# Swapping residues in a nanobody against a bacterial MGMT family protein

The target was a bacterial MGMT family protein: MSWDPVYKLVKQIPRGRVTTYGALAKALRLRGGARTAGRALAATPTGRGIPWHRVVGDRGKLLIPEPYASLQRKLLESEGVKIVEFRVDFAKHGWTPKGAAKKAKRNVGGKKKKTR

The starting nanobody, numbered sequentially rather than by an antibody scheme, was: QVQLQESGGGLVQAGGSLRVSCAASGRTYSRYDMAWFRQAPGKEREFLAAMFRGTITSYGDSVRGRFTISRDYAKNSVDLQLDGLRPEDTAVYYCAAFNRSLLFGLPEGYAYWGQGTQVTVSS

A model of the two together, with the target as the first chain:
Amino acid sequence: MSWDPVYKLVKQIPRGRVTTYGALAKALRLRGGARTAGRALAATPTGRGIPWHRVVGDRGKLLIPEPYASLQRKLLESEGVKIVEFRVDFAKHGWTPKGAAKKAKRNVGGKKKKTR
Amino acid sequence: QVQLQESGGGLVQAGGSLRVSCAASGRTYSRYDMAWFRQAPGKEREFLAAMFRGTITSYGDSVRGRFTISRDYAKNSVDLQLDGLRPEDTAVYYCAAFNRSLLFGLPEGYAYWGQGTQVTVSS
């Protein structure tokens, strides 16, 4: 199974920003949701420059087990991301990939139908 | 295929120091990330310190500033210097090697653990 689509999206996360497993899963329409995104990140090959450390749990929570939680913290801090009690401040550092937000029907002065 | 053996545990008075060592087989340190954990009776295993390939180190919050992880190239070991010991530090101390072929979310079966060394800190 190839996780390359996940890794391509993760590479788009800017330095100093984070996204969530859920947001990745929504953007890629992964069957199994955030859990599937987590499995893809757990399988991340080393040495390919994939910024797995920029992916966190809901509300900025660091979820991976030690010793790698401490590595994730160190890498994020080197990018200027502050972590307090195992959480990133998502208001300051959050990043949402396109297609991850809840689908919203657009109403502009009438019945403009969005079926794209 | 990784064999880890801890040594250096023992009885020490509060405020004292110990050095625990983790000897590893073969080229373990070039292939794996090394970590120290401890477990006191009735408590969950607690992360203490890690040394990642590329010489990055990190520490658990409860031991920050008191414990130091280092590599001893002559003995081919990864050591944990335990300073300012308190009775609450009494535990079995475990060395572990984590397979970095897959970065995280590894099942415990991909981590190799030593048998542990007892550290007991008396008042």
């Amino acid at each position: 199974m190839s996780w390359d689509p996940v890794y391509k999206l993760v590479k788009q996360i800017p330095r100093g920003r984070v996204t969530t497993y859920g947001a990745l899963a929504k953007a890629l329409r992964l069957r199994g949701g955030a859990r599937t995104a987590g499995r893809a990140l757990a399988a991340t090959p080393t040495g390919r420059g994939i910024p797995w450390h920029r992916v966190v749990g809901d509300r900025g929570k660091l979820l991976i087990p030690e010793p790698y939680a401490s590595l994730q913290r160190k890498l994020l801090e080197s990018e200027g991301v502050k972590i307090v009690e195992f959480r990133v401040d998502f208001a300051k550092h959050g990043w949402t990939p396109k297609g991850a937000a809840k689908k919203a029907k657009r109403n502009v002065g009438g019945k403009k139908k969005k079926t794209r | 295929q990784v064999q880890l053996q801890e040594s250096g545990g023992g009885l020490v008075q509060a405020g004292g120091s110990l050095r625990v060592s983790c000897a590893a087989s073969g080229r373990t340190y070039s292939r794996y990330d090394m970590a120290w954990f401890r477990q006191a009776p009735g408590k969950e295993r607690e992360f203490l310190a890690a040394m990642f390939r590329g010489t990055i180190t990190s520490y658990g919050d409860s031991v920050r500033g008191r414990f130091t992880i280092s590599r001893d190239y002559a003995k081919n070991s990864v050591d944990l210097q335990l300073d300012g010991l308190r009775p609450e530090d009494t535990a079995v101390y475990y060395c572990a090697a984590f397979n970095r072929s897959l970065l995280f979310g590894l099942p415990e079966g991909y981590a190799y653990w030593g048998q542990g060394t007892q550290v007991t800190v008396s008042s």

All structures and binding effects described here were predicted by computer, and none was measured.

1. T57E+S58V changed two neighbours in CDR2. Thr57 had hydrogen-bonded through its backbone to the target's Lys74, while Ser58 touched and hydrogen-bonded to target Ser70. The pair was predicted to improve binding and became the reference, the design on which further swaps were made. Glu57 kept the backbone bond, and Val58 rested against target Ser70, Leu71 and Lys74, although binder Asp33 lost its hold on target Tyr68. Valine's broader nonpolar contact with this helix probably helped, but neither swap was tested alone.

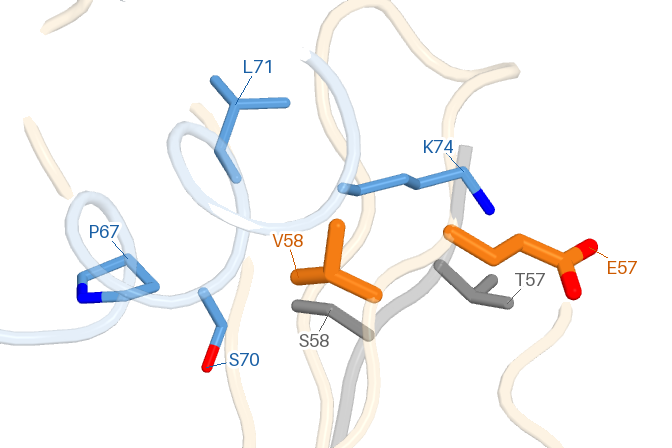
T57E+S58V beside target Pro67, Ser70, Leu71 and Lys74, with old side chains in gray, new ones in orange and target residues in blue. In every panel, a dashed line is a polar contact in that particular model; the text follows the consensus of the predictions, so the two can differ.

2. D33P+S101G+F104Y altered CDR1 and CDR3. In the reference, Asp33 had no steady partner, Ser101 grazed target Ala42, and Phe104 lay against target Tyr21, Leu41 and Ile64. The result was a large predicted loss, and the reference stood. No reliable pose emerged. Proline may have distorted CDR1, though this step alone could not separate the swaps.

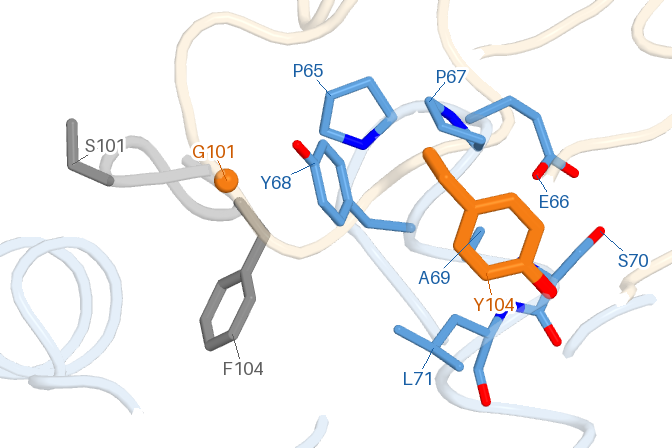
F104Y and S101G overlaid on the reference pose, near target residues Pro65 to Leu71.

3. D33R+Y110V replaced a CDR1 and a CDR3 residue, neither in steady contact with the target. It was predicted to impair binding severely and was dropped. The nanobody could not be placed with confidence, and the old contacts did not explain why. Either residue may have been supporting the shape of the loops.

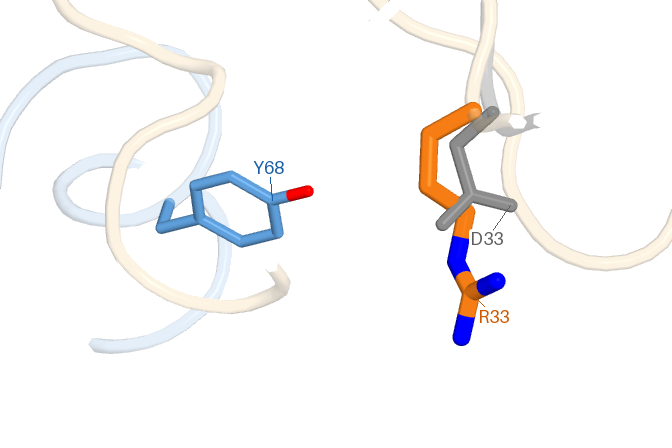
D33R overlaid on the reference pose, beside target Tyr68.

4. V58S+F104L restored serine in CDR2 and shrank a CDR3 side chain. Val58 had touched target Ser70, Leu71 and Lys74, and Phe104 target Tyr21, Leu41 and Ile64. A large predicted loss ruled the pair out. Ser58 reached only Ser70, Leu104 met target Tyr21 and Gly38, and binder Leu103 lost its backbone bond to target Ala42. Poorer packing at both sites probably outweighed gains elsewhere, including binder Asp33's renewed bond to target Tyr68.

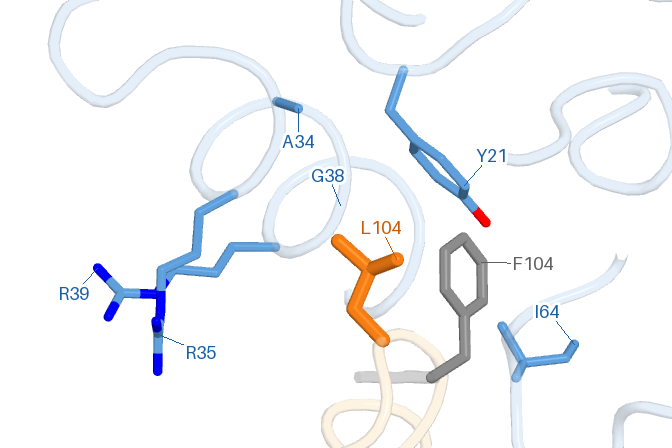
F104L near target Tyr21, Gly38 and Ile64, with the old binder overlaid on the new pose.

5. F52I+F104M removed two aromatic rings. Phe52 in CDR2 had covered target Pro67, Tyr68 and Leu71, while Phe104 sat against target Tyr21, Leu41 and Ile64. Predicted binding was essentially unchanged, so the reference stayed. Ile52 kept the same partners, and Met104 settled against target Leu41, Ala42, Trp52 and Ile64. Other greasy side chains could apparently stand in for these rings, at least in this combination.

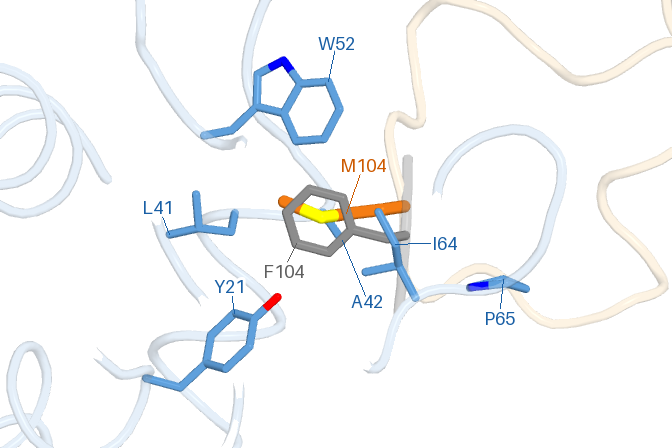
F104M among target Tyr21, Leu41, Ala42, Trp52 and Ile64.

6. F52Y+L102K added a hydroxyl in CDR2 and a charge in CDR3. Phe52 had contacted target Pro67, Tyr68 and Leu71, and Leu102's backbone had hydrogen-bonded to that same tyrosine. The swaps were predicted to impair binding greatly and were discarded. Tyr52 retained only Leu71, and Lys102 found no lasting partner. Both positions may prefer nonpolar side chains, since polar groups are costly to pull out of water.

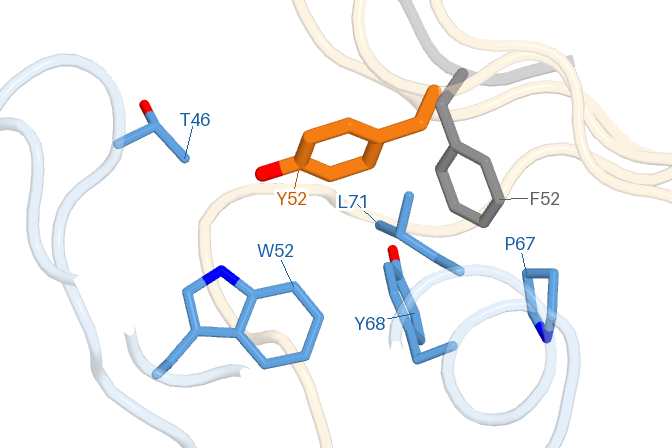
F52Y with target Thr46, Trp52, Pro67, Tyr68 and Leu71.

7. I56A+F98S+R100S shortened three side chains. Ile56 in CDR2 had leaned on target Lys74; in CDR3, Phe98 pressed against target Pro67 and Tyr68, and Arg100 brushed target Thr46. The predicted loss was large, leaving the reference in place. There was no dependable pose to inspect, but stripping so much surface from the contact with the target helix was a plausible cause.

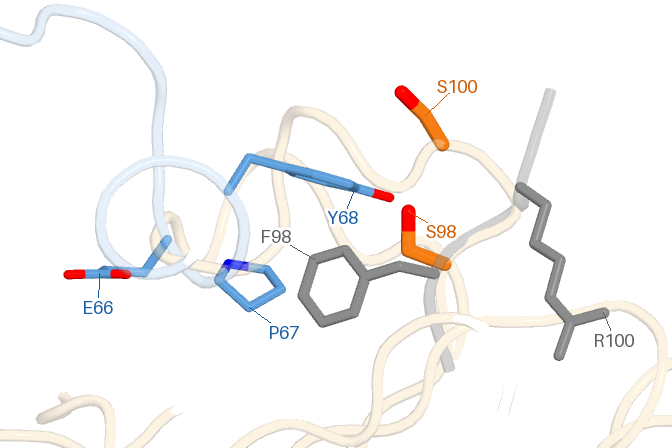
F98S and R100S overlaid on the reference pose, near target Glu66, Pro67 and Tyr68.

8. A35W+Y59H changed Ala35 in CDR1, which touched target Pro67, and Tyr59 in CDR2, which skimmed target Ser70 and Arg73. This step brought a large predicted loss and was not kept. The binding position became uncertain. Tryptophan may have been too bulky for alanine's space, though the histidine could also have contributed.

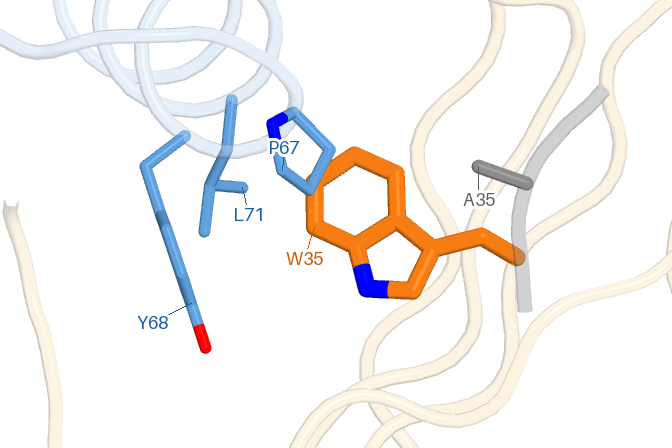
A35W beside target Pro67, Tyr68 and Leu71.

9. L102W+G105I enlarged two CDR3 residues. Leu102 had made a backbone hydrogen bond to target Tyr68, and Gly105 lay just within reach of target Ile64 and Pro65. Predicted binding fell sharply, and the reference held. No convincing complex formed. Glycine permits tight turns that branched isoleucine resists, so the loop may have been strained or simply crowded.

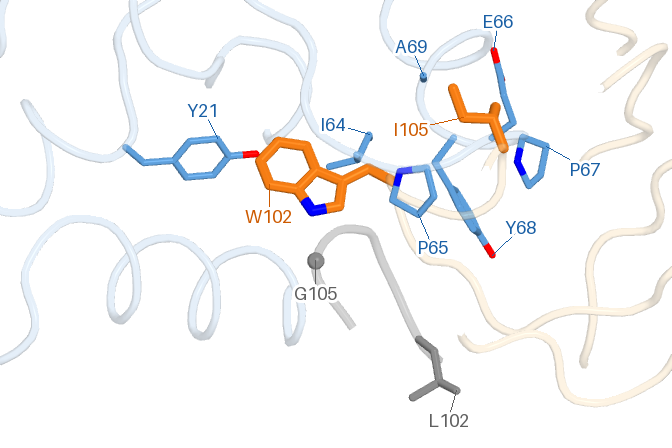
L102W+G105I overlaid on the reference pose, near target Tyr21 and Ile64 to Ala69.

10. A35F+R53D+F104L spanned all three CDRs. Ala35 had touched target Pro67, Arg53 target Thr46, and Phe104 target Tyr21, Leu41 and Ile64. The set was predicted to impair binding heavily and was set aside. The nanobody shifted: Phe35 met target Pro67, Tyr68 and Leu71, Asp53 bonded to the backbone of target Gly47, and Leu104 moved to target Arg39 and Ala42. Binder framework residues Phe37 and Phe47 both left target Glu66, suggesting that the new contacts came at the expense of overall fit.

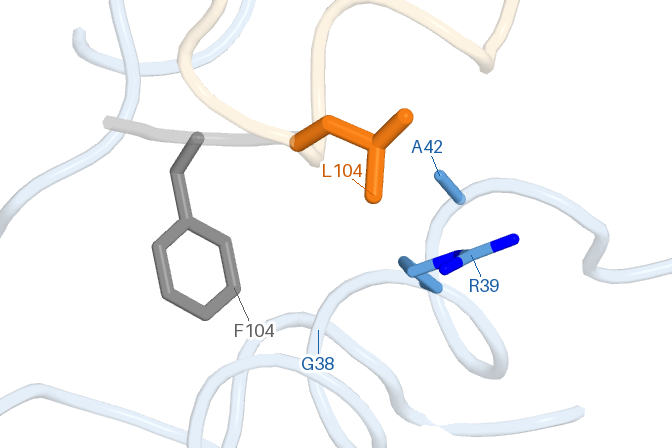
F104L near target Gly38, Arg39 and Ala42, with the old binder overlaid on the new pose.

11. F52V+F98S+F104Y replaced three phenylalanines. Phe52 and Phe98 had shared target Pro67 and Tyr68, while Phe104 contacted target Tyr21, Leu41 and Ile64. A large predicted loss followed, and none of the swaps was retained. No pose could be trusted. Shrinking both residues around Pro67 and Tyr68 probably left that patch poorly covered.

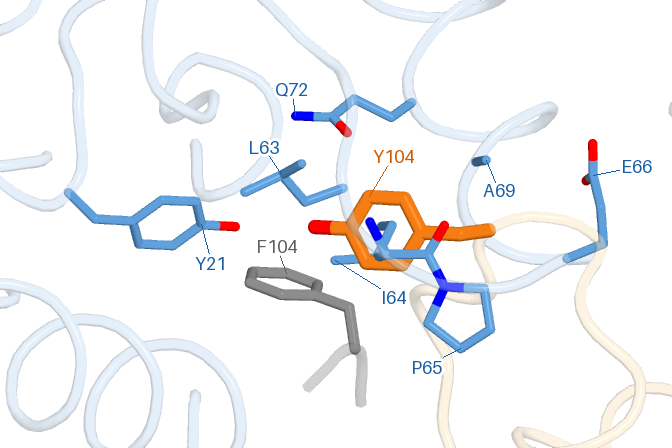
F104Y overlaid on the reference pose, near target Tyr21, Ile64, Pro65 and Glu66.

12. F98G+F104M changed the CDR3 ring on target Pro67 and Tyr68 and the one on target Tyr21, Leu41 and Ile64. It was predicted to impair binding badly, so the reference remained. The nanobody found no clear placement. Because Met104 had been tolerated in step 5, the missing ring at position 98 was the likelier cause.

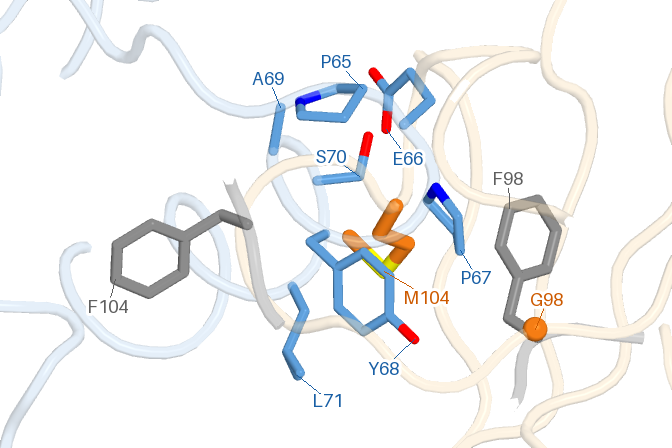
F98G+F104M overlaid on the reference pose, near target residues Pro65 to Leu71.

13. F104L+G105I altered adjacent CDR3 residues. Phe104 had rested on target Tyr21, Leu41 and Ile64, with Gly105 lightly meeting target Ile64 and Pro65. The pair gave a large predicted loss and was dropped. Its pose was unresolved. Each swap had already appeared in a losing combination, hinting that this stretch is sensitive to side-chain shape, but neither was isolated.

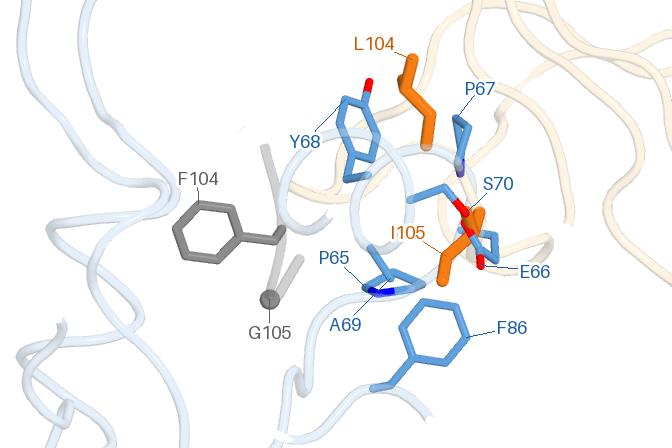
F104L+G105I overlaid on the reference pose, near target Pro65 to Ser70 and Phe86.

14. V58M+L106P changed Val58, seated on target Ser70, Leu71 and Lys74, and Leu106 in CDR3, which grazed target Ala42. Binding was predicted to suffer greatly, and the reference was kept. The modelled complex was too uncertain to read. Methionine may have been too long for the site, or proline may have bent CDR3 out of shape.

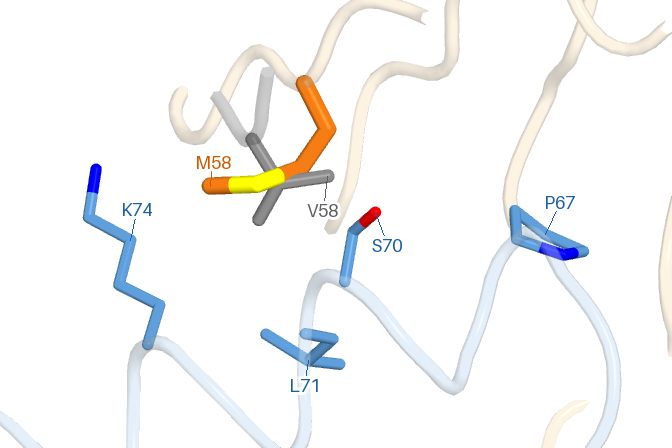
V58M beside target Pro67, Ser70, Leu71 and Lys74.

15. T28G+E108G removed a side chain each from CDR1 and CDR3, neither with a steady target partner. Predicted binding stayed about level, and the swaps were not adopted. The glycines made no lasting contacts either, as might be expected for positions outside the interface.

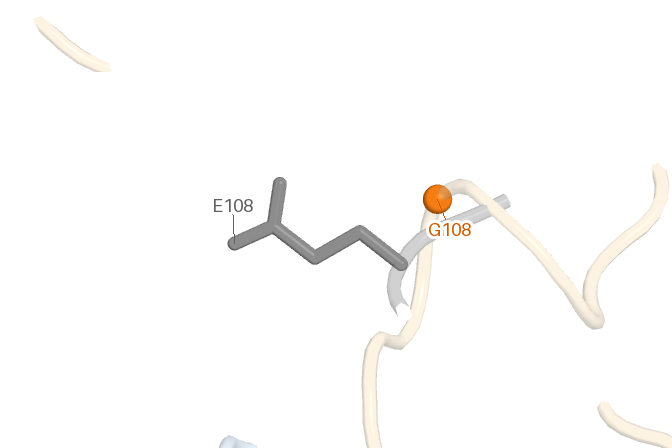
E108G, with no target residue near enough to be drawn.

16. S101G+F104Y repeated two swaps from step 2. Ser101 had only brushed target Ala42, and Phe104 lay against target Tyr21, Leu41 and Ile64. A predicted gain made this the new reference. Gly101 formed a backbone-to-backbone hydrogen bond with target Thr46. Tyr104 formed another with target Ala42 and nestled against Ala42, Ile64, Pro65 and Tyr68. Binder Leu103 moved its backbone bond from target Ala42 to Thr44, while binder Arg53 and the backbone of Arg100 bonded to target Thr46. Glycine's flexibility and the repositioned ring may together have let CDR3 line up with this target loop. The comparison also singled out D33P as the damaging addition in step 2.

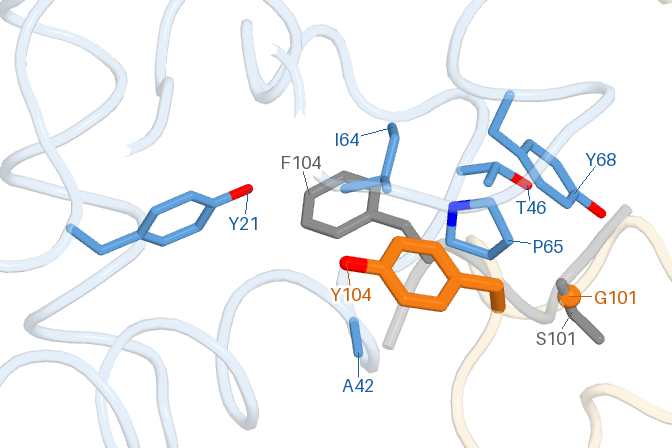
S101G+F104Y near target Ala42, Thr46, Ile64, Pro65 and Tyr68, with the old binder overlaid on the new pose.

17. R53W+F98Y+L102F placed new aromatic side chains in CDR2 and CDR3. Arg53 had hydrogen-bonded to target Thr46, Phe98 covered target Pro67 and Tyr68, and Leu102 touched target Ala43. The trio was predicted to improve binding and was carried forward. Trp53 traded the Thr46 bond for contact with target Leu71, Tyr98 kept its partners, and Phe102 spanned target Ala43 and Pro45. Binder Ala35 also regained target Pro67, a contact lost in step 16. Wider nonpolar contact was the likely reason, though no single swap could be credited.

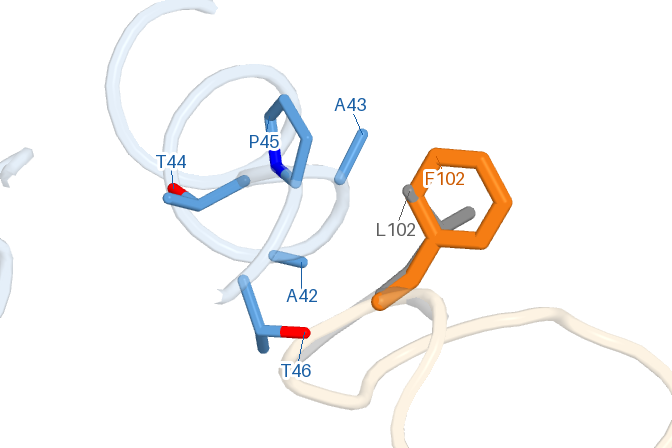
L102F beside target residues Ala42 to Thr46.

The best design carried R53W+T57E+S58V+F98Y+S101G+L102F+F104Y, from steps 1, 16 and 17. It had a confidently modelled interface and showed a large predicted gain over the start.

Its sequence was: QVQLQESGGGLVQAGGSLRVSCAASGRTYSRYDMAWFRQAPGKEREFLAAMFWGTIEVYGDSVRGRFTISRDYAKNSVDLQLDGLRPEDTAVYYCAAYNRGFLYGLPEGYAYWGQGTQVTVSS

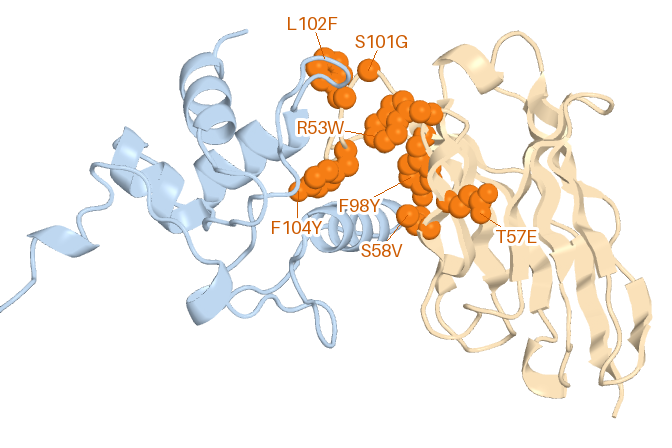
The whole final complex, with the target in pale blue, the binder in pale orange and side chains that differ from the start as orange spheres.

The predictions favored a binder that covered the target's Pro67, Tyr68 and Leu71 with largely nonpolar side chains. On the binder, that meant an aromatic ring at 98, phenylalanine or isoleucine at 52, a small alanine at 35 and, in the best design, tryptophan at 53. Binder Val58 and Ile56 extended the contact to target Lys74. From the framework, Phe37 and Phe47 rested on target Glu66, and Asp61 formed a salt bridge with target Arg73.

They also favored a CDR3 whose backbone could hydrogen-bond along target Ala42 to Thr46. The best arrangement had glycine at 101, hydrophobic residues at 102 and 103, and tyrosine at 104 reaching target Ile64, Pro65 and Tyr68.

The predictions disfavored proline at binder position 33, along with combinations that removed the ring at 98, added bulk at 35 or 105, put leucine at 104, or made 52 and 102 more polar. Because every step combined swaps, most of these preferences remained inferences about individual positions.